# A Nanobody Against UPF0102 Protein A2Z12_06245

A histidine sits beside a proline in a loop of the target, UPF0102 protein A2Z12_06245 from an unclassified member of the Actinomycetota. Nearby strands carry leucines, a valine and an arginine. The binder is a 114-residue nanobody with three recognition loops, CDR1 to CDR3. Every structure and binding effect described here is computed, not measured.

Target sequence: MQASRRHLGAVGESVALGFLSRRGARLVARNLACPCGEIDLLVSVDGLLVAVEVKTRVGGDPADQFTVAKQRAMREAAASLHPRPDRVDLVTVRFDRSGATMRWIRSVL

Starting nanobody: DVQLQESGGGLVQAGGSLRLSCAASGSISSFNLMGWWRQAPGKEREFVARIDSGGAIKLADSVKGRFTISIDSAENTLALQMNRLKPEDTAVYYCFAIKQKLYWGQGTQVTVSS

The predicted pose of the binder on its target:
Amino acid sequence: MQASRRHLGAVGESVALGFLSRRGARLVARNLACPCGEIDLLVSVDGLLVAVEVKTRVGGDPADQFTVAKQRAMREAAASLHPRPDRVDLVTVRFDRSGATMRWIRSVL
Amino acid sequence: DVQLQESGGGLVQAGGSLRLSCAASGSISSFNLMGWWRQAPGKEREFVARIDSGGAIKLADSVKGRFTISIDSAENTLALQMNRLKPEDTAVYYCFAIKQKLYWGQGTQVTVSS
């Protein structure tokens, strides 16, 4: 299937959720609407409520998509949420010929 | 599609106790996260307590040792037991729950007199 940007993002979020779940996270909400945007994943892990931004890319480094503008938007979205997340994390999902590589980068904001 | 209704608020003397309840129209065990927040006049909303579907609990530092959060599956309610109440605990208390989106109730007033 030829992935559109929206489809690739949804697949990446599902992969990221599986990755986080195996590491003790419990899903609280997915694609949670906020006054200032949307939170890709909201999870409960290690006693914390964590907003997770998921960036997915084929071939390139997905971390490059976590721009200053996106970081500012994510900070505003998280701050507007009640209950307010304790932390904002980034999960990158990189697809290539060998499969998917995930990185969990804690406390990115 | 979910309705939350708080009860158990009222006027109490400092040092006293109250038990708040939050009734849900659906099964309370279906929520991924439930809890309480409060808002005093002229102040921003304040997190009080939460419990996730695995039973993990977090309390605000200001209420640790005095408040207890629990789920009563038989009554289909979320409870907040508030002990050793202080005038600073005076606020409207709101129940919240998260499933596919955020739900919250209309609030119940707690007033603690000195």

Numbering runs sequentially along each chain, without an antibody scheme, and residues are the binder's unless assigned to the target. Each variant is built on, and compared with, the running best, initially the starting nanobody.

## Variant 1

Glutamate goes in place of Asp52 (CDR2), which hydrogen-bonds to target Ser44, and valine in place of Ile98 (CDR3), which rests against target Val28 and Pro83. Binding-wise, the variant is predicted to be severely impaired. No reliable pose emerges, so the damage cannot be traced.

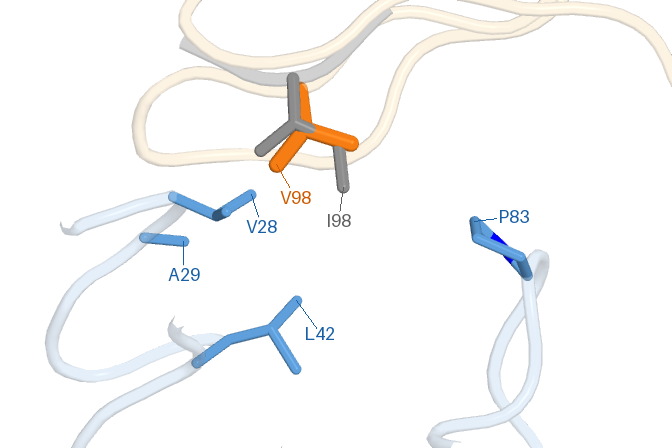
Valine in place of Ile98 near target Val28 and Pro83, with the old side chain gray, the new orange and the target blue. Dashes in these pictures mark polar contacts in a single prediction; only those that persist from model to model count as bonds in the text.

## Variant 2

In CDR1, arginine goes in place of Asn32, which lies against target Leu27 and Val28, and glutamine in place of Leu33, which meets target Val28 and Leu49. Isoleucine replaces Leu102 (CDR3), which grazes target His82. Together they greatly weaken the modelled interaction, leaving the pose uncertain. Polar glutamine may suit this hydrophobic patch poorly.

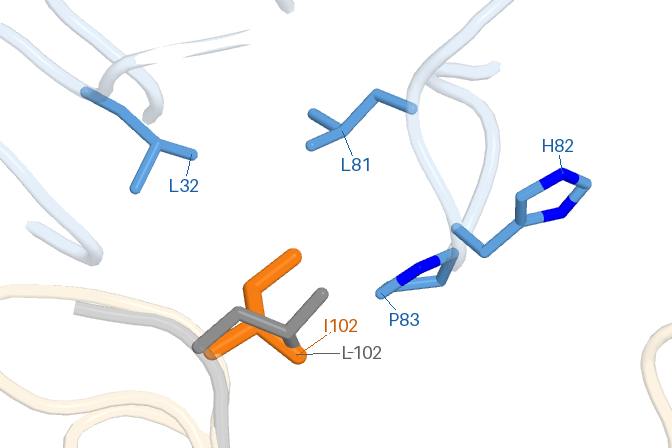
Isoleucine in place of Leu102, overlaid on the earlier pose near target His82 and Pro83.

## Variant 3

Tyrosine goes in place of Asn32, which hydrogen-bonds to target Val28's backbone. Tryptophans replace Gly54 (CDR2) and Leu102, which brush target Arg26 and His82, respectively. Against the target, this makes for a far worse predicted binder. No convincing complex forms, perhaps because the added rings crowd the interface.

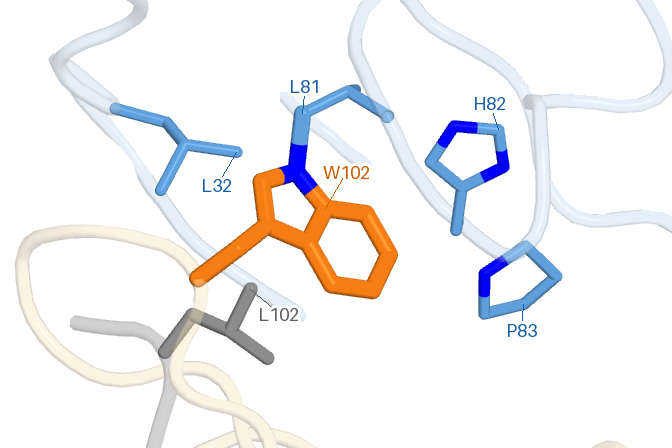
Tryptophan in place of Leu102 near target Leu81 and His82.

## Variant 4

Glycine goes in place of Asn32, and glutamate in place of the loosely engaged Leu102. Tyrosine replaces Arg50 (CDR2), which bonds to target Gly47's backbone and Asp86. The variant far outperforms the running best in prediction, and all three swaps carry forward.

Gly32 only skims target Val28, while Tyr50 settles against target Pro83. Glu102 nestles against target Leu81 and His82, hydrogen-bonding to the histidine's backbone and side chain as leucine's side chain cannot. Asp52 gains a salt bridge to target Arg26, Ile98 shifts from target Val28 to Leu32, and Gln100 (CDR3) pairs backbones with target Ala33. The binder seems to reseat itself, with no single swap clearly responsible.

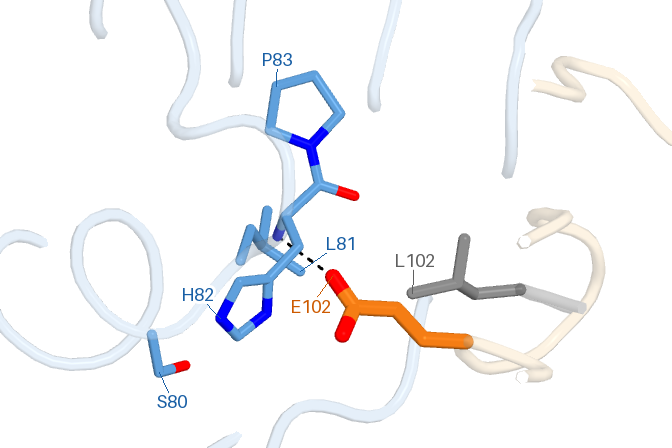
Glutamate in place of Leu102 near target Leu81, His82 and Pro83.

## Variant 5

Phenylalanine goes in place of Ala56 (CDR2), which grazes target Arg26, and asparagine in place of Phe96 (CDR3), which leans on target Pro83. The pair is expected to render the binder more potent, and both stay. Phe56 covers target Gly47, where the missing side chain plausibly leaves room for a ring. Asn96 hydrogen-bonds to target His82's backbone. Either could explain the gain.

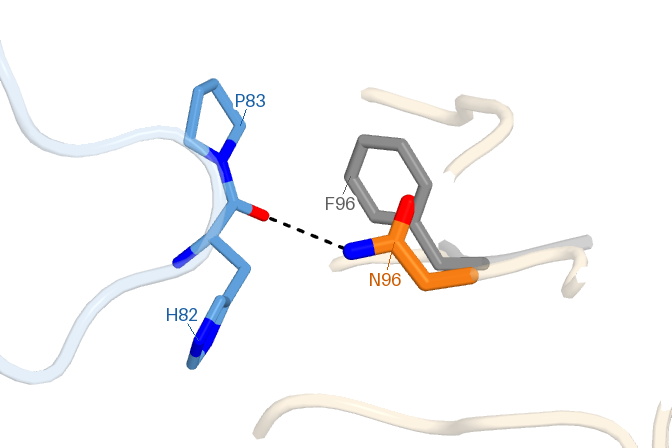
Asparagine in place of Phe96 near target His82 and Pro83.

## Variant 6

Glutamates go in place of Asp52 and Gly54, both near target Arg26, and histidine in place of Lys58 (CDR2), which pairs with target Asp86. Predicted binding is badly impaired, without a dependable pose. Shorter and mostly neutral, histidine probably cannot sustain lysine's salt bridge.

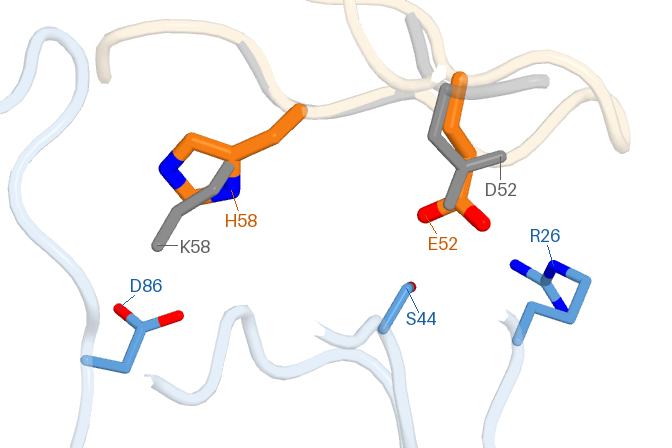
Histidine in place of Lys58 and glutamate in place of Asp52, overlaid on the earlier pose near target Arg26 and Asp86.

## Variant 7

Isoleucine goes in place of Leu33, which now touches target Val28, Leu49 and Pro83, and glutamate in place of Gly54, beside target Arg26. These swaps sharply weaken the computed interaction and leave its geometry unresolved. The patch may need leucine's shape, or position 54 may need glycine's flexibility.

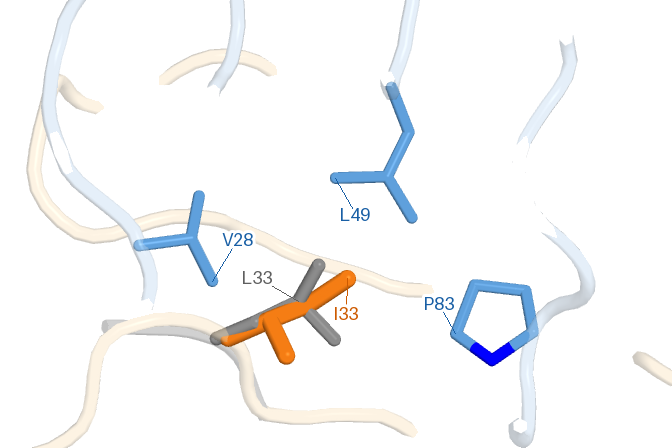
Isoleucine in place of Leu33, overlaid on the earlier pose near target Val28, Leu49 and Pro83.

## Variant 8

Glutamate goes in place of Asp52, the partner of target Arg26 and Ser44, and glycine in place of Asn96, bonded to target His82. This makes for an essentially unchanged predicted binder, and neither swap is kept. Glu52 preserves both bonds, while Gly96 has no lasting contact. Either acid apparently serves here, and Asn96's bond looks dispensable.

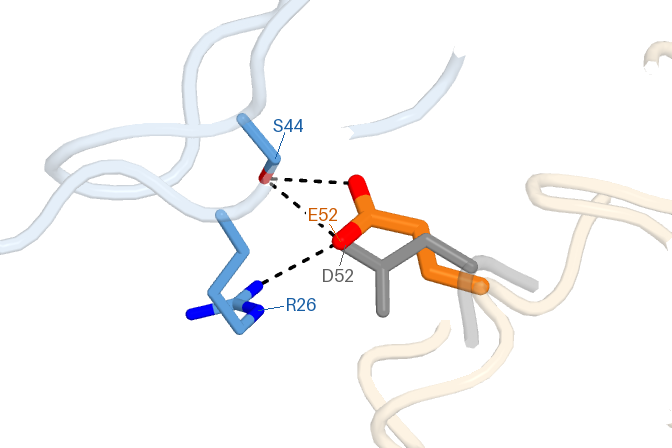
Glutamate in place of Asp52 near target Arg26 and Ser44.

## Variant 9

Glutamate goes in place of Gly32 and asparagine in place of Leu33, both by target Val28, with glutamine in place of Asp52, by target Arg26. The variant falls far below the running best in prediction and finds no clear pose. Losing both hydrophobic packing and a salt bridge is a plausible cause.

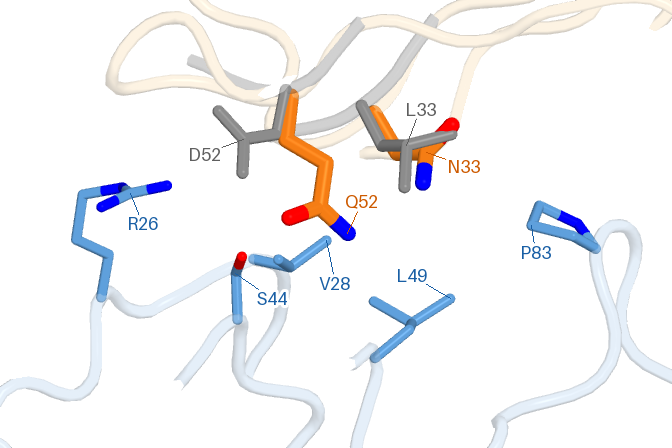
Asparagine in place of Leu33 and glutamine in place of Asp52, overlaid on the earlier pose near target Arg26, Val28 and Leu49.

## Variant 10

Valine goes in place of Ile98, which contacts target Leu32 and Leu42, and methionine in place of Lys99 (CDR3), which skims target Ala29 and Leu32. The binder is expected to be about equally potent, and neither swap stays. Val98 retains only target Leu32, and Met99 remains peripheral. Both swaps in Variant 1 thus seem tolerable in this newer setting.

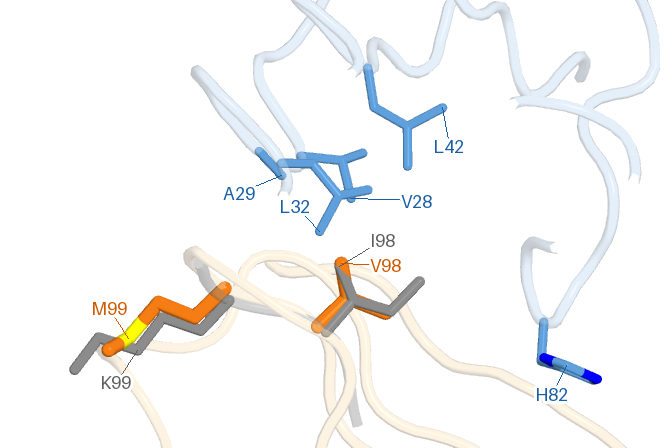
Valine in place of Ile98 and methionine in place of Lys99 near target Ala29, Leu32 and Leu42.

## Variant 11

Asparagine returns in place of Gly32, beside target Val28, and leucine in place of Glu102, bonded to target His82. Modelled binding is heavily impaired, with no trustworthy pose. Tyr50 remains, suggesting that it cannot sustain Variant 4's gain alone.

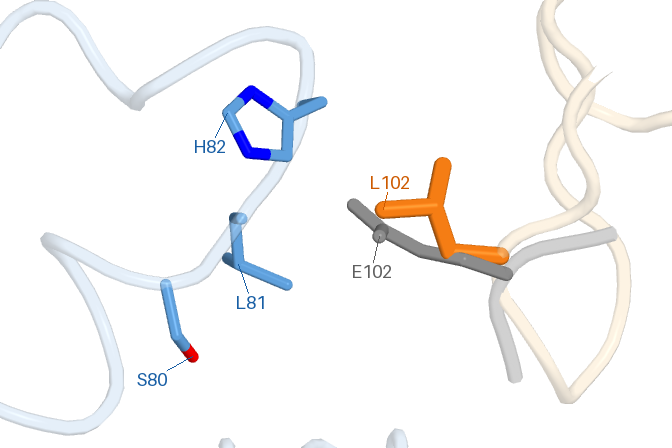
Leucine in place of Glu102 near target Leu81 and His82.

## Variant 12

Tryptophan goes in place of Asp52, paired with target Arg26. Tyrosines replace Ser53 (CDR2), which grazes target Leu27, and Gln100, bonded to target Ala33. The trio greatly weakens the predicted interaction. Trp52 lies against target Ser44 and Leu49, Tyr53 finds no stable partner, and Tyr100 keeps the backbone bond. The new packing apparently cannot repay the lost salt bridge.

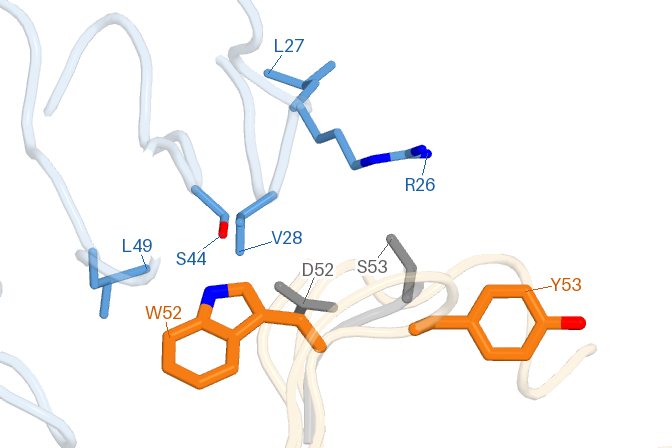
Tryptophan in place of Asp52 and tyrosine in place of Ser53 near target Arg26, Ser44 and Leu49.

## Variant 13

Tryptophan again goes in place of Asp52, now with aspartate in place of Gly54; both old residues reach target Arg26. This makes for a much worse computed binder. Trp52 hydrogen-bonds to target Ser44 and Asp54 takes over the bridge to target Arg26, but Lys58 loses target Asp86. Relocating the acid seems insufficient, perhaps because the bulky ring displaces the loop.

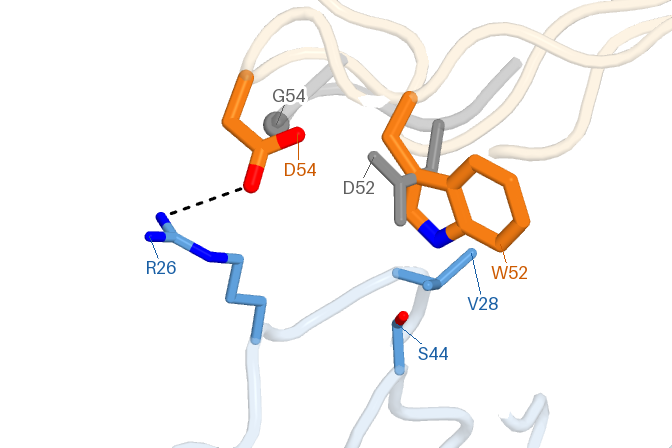
Tryptophan in place of Asp52 and aspartate in place of Gly54 near target Arg26 and Ser44.

## Variant 14

Phenylalanine goes in place of Gly32, near target Val28, and leucine in place of Glu102, against target His82. The variant greatly underperforms the running best in prediction, and its placement is doubtful. As in Variant 11, added bulk and lost hydrogen bonds cannot be separated.

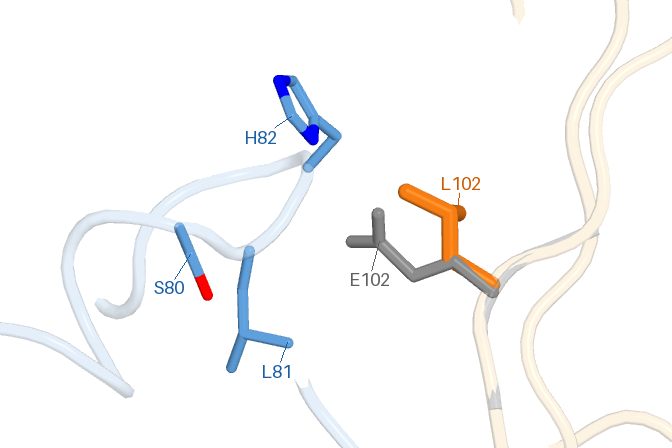
Leucine in place of Glu102, overlaid on the earlier pose near target Leu81 and His82.

## Variant 15

Asparagine goes in place of Phe56, over target Gly47; alanine in place of Ile98, against target Leu32 and Leu42; and leucine in place of Gln100, beside target Ala33. The binder is expected to be far less potent, with no settled pose. Alanine may be too small to reach the target's leucines.

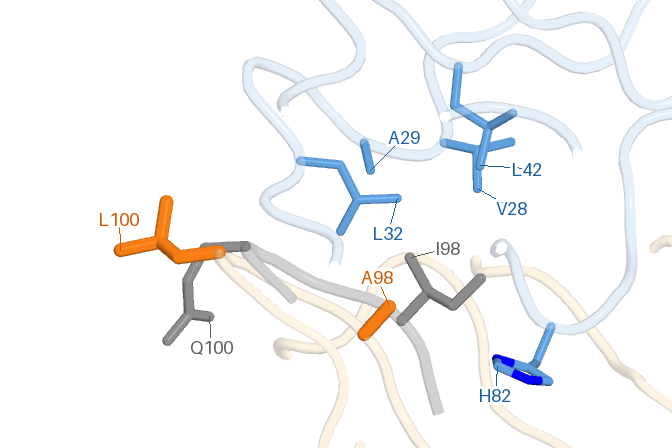
Leucine in place of Gln100 and alanine in place of Ile98 near target Leu32 and Leu42.

## Variant 16

Lysine goes in place of Gly32, which skims target Val28, and serine in place of Phe56, which covers target Gly47. Predicted binding is impaired. Lys32 rests against target Val28, so a long side chain can fit, while Ser56 merely brushes target Arg26. Lysine's charge or the loss of hydrophobic surface at 56 may be responsible.

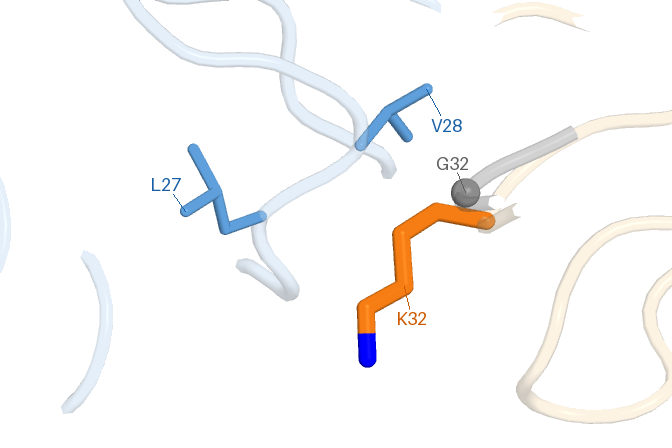
Lysine in place of Gly32 near target Leu27 and Val28.

## Variant 17

Aspartate goes in place of Leu33, amid target Val28, Leu49 and Pro83, and methionine in place of Glu102, bonded to target His82. The pair severely weakens the modelled interaction, leaving no credible pose. Both look mismatched: a charge faces hydrocarbon, and a nonpolar chain faces hydrogen-bond donors.

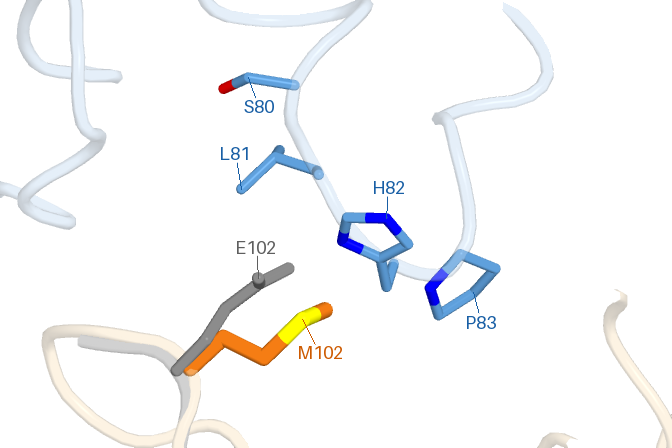
Methionine in place of Glu102, overlaid on the earlier pose near target Leu81 and His82.

## Variant 18

Arginine goes in place of Ile98, against target Leu32 and Leu42, and leucine in place of Lys99, near target Ala29. This makes for a far worse predicted binder of uncertain orientation. Since position 99 tolerates methionine, a charge among the target's leucines is the likelier cause.

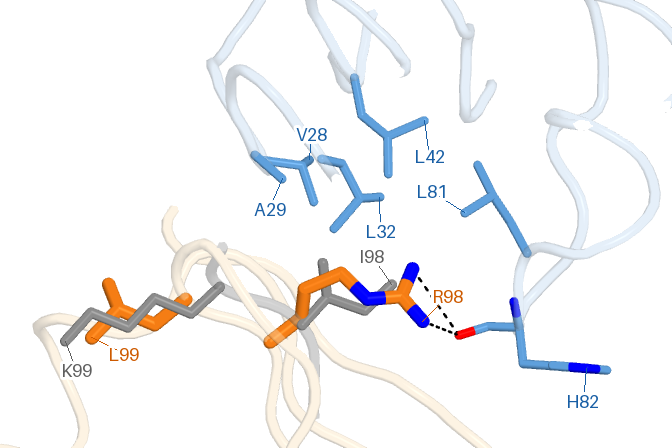
Arginine in place of Ile98 and leucine in place of Lys99 near target Ala29, Leu32 and Leu42.

## Variant 19

Valine goes in place of Phe56, over target Gly47, and leucine in place of Ile98, against target Leu32 and Leu42. The variant outperforms the running best in prediction, and both swaps are kept. Val56 only grazes target Arg26 and Ser44, and Leu98 lightly touches target Leu42, His82 and Pro83. These looser contacts do not explain the gain.

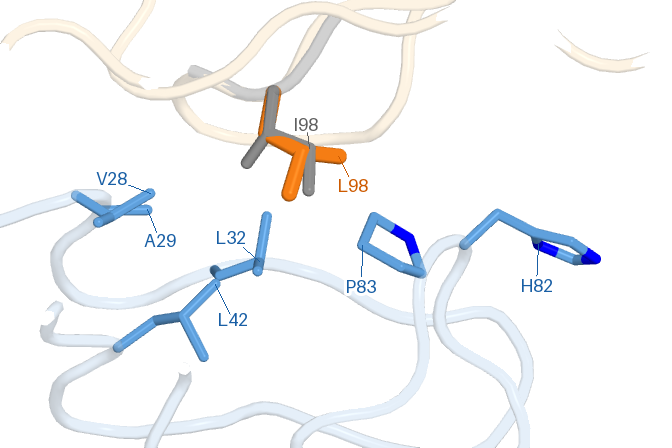
Leucine in place of Ile98 near target Leu42, His82 and Pro83.

## What the Target Wants

Variant 19 is the best overall, confidently posed and predicted to bind far better than the start. It carries Gly32, Tyr50, Val56, Asn96, Leu98 and Glu102.

Final nanobody: DVQLQESGGGLVQAGGSLRLSCAASGSISSFGLMGWWRQAPGKEREFVAYIDSGGVIKLADSVKGRFTISIDSAENTLALQMNRLKPEDTAVYYCNALKQKEYWGQGTQVTVSS

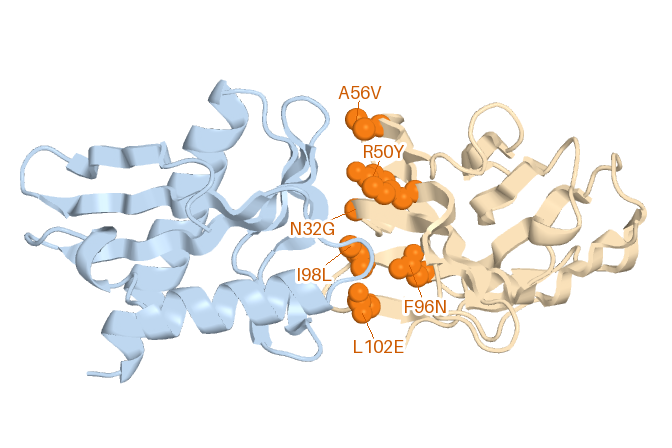
The final complex, with the target pale blue, the binder pale orange and changed side chains as orange spheres.

The predictions favor a binder that surrounds target His82 and Pro83. Glu102 supplies hydrogen-bond acceptors for the histidine, aided by the less essential Asn96, while Tyr50 and the untested framework residues Trp37 and Trp104 provide aromatic packing. Leu33 fills the hydrophobic patch of target Val28, Leu49 and Pro83. An acid at 52 pairs with target Arg26 and Ser44, Lys58 pairs with target Asp86, and the backbone at 100 meets target Ala33.

Glycine is favored at 32 and 54, a hydrophobic residue at 56, and a branched hydrocarbon at 98. The predictions discourage polar residues at 33, tryptophan at 52, alanine or arginine at 98, and nonpolar residues at 102. Because every swap comes with others, these preferences remain inferences.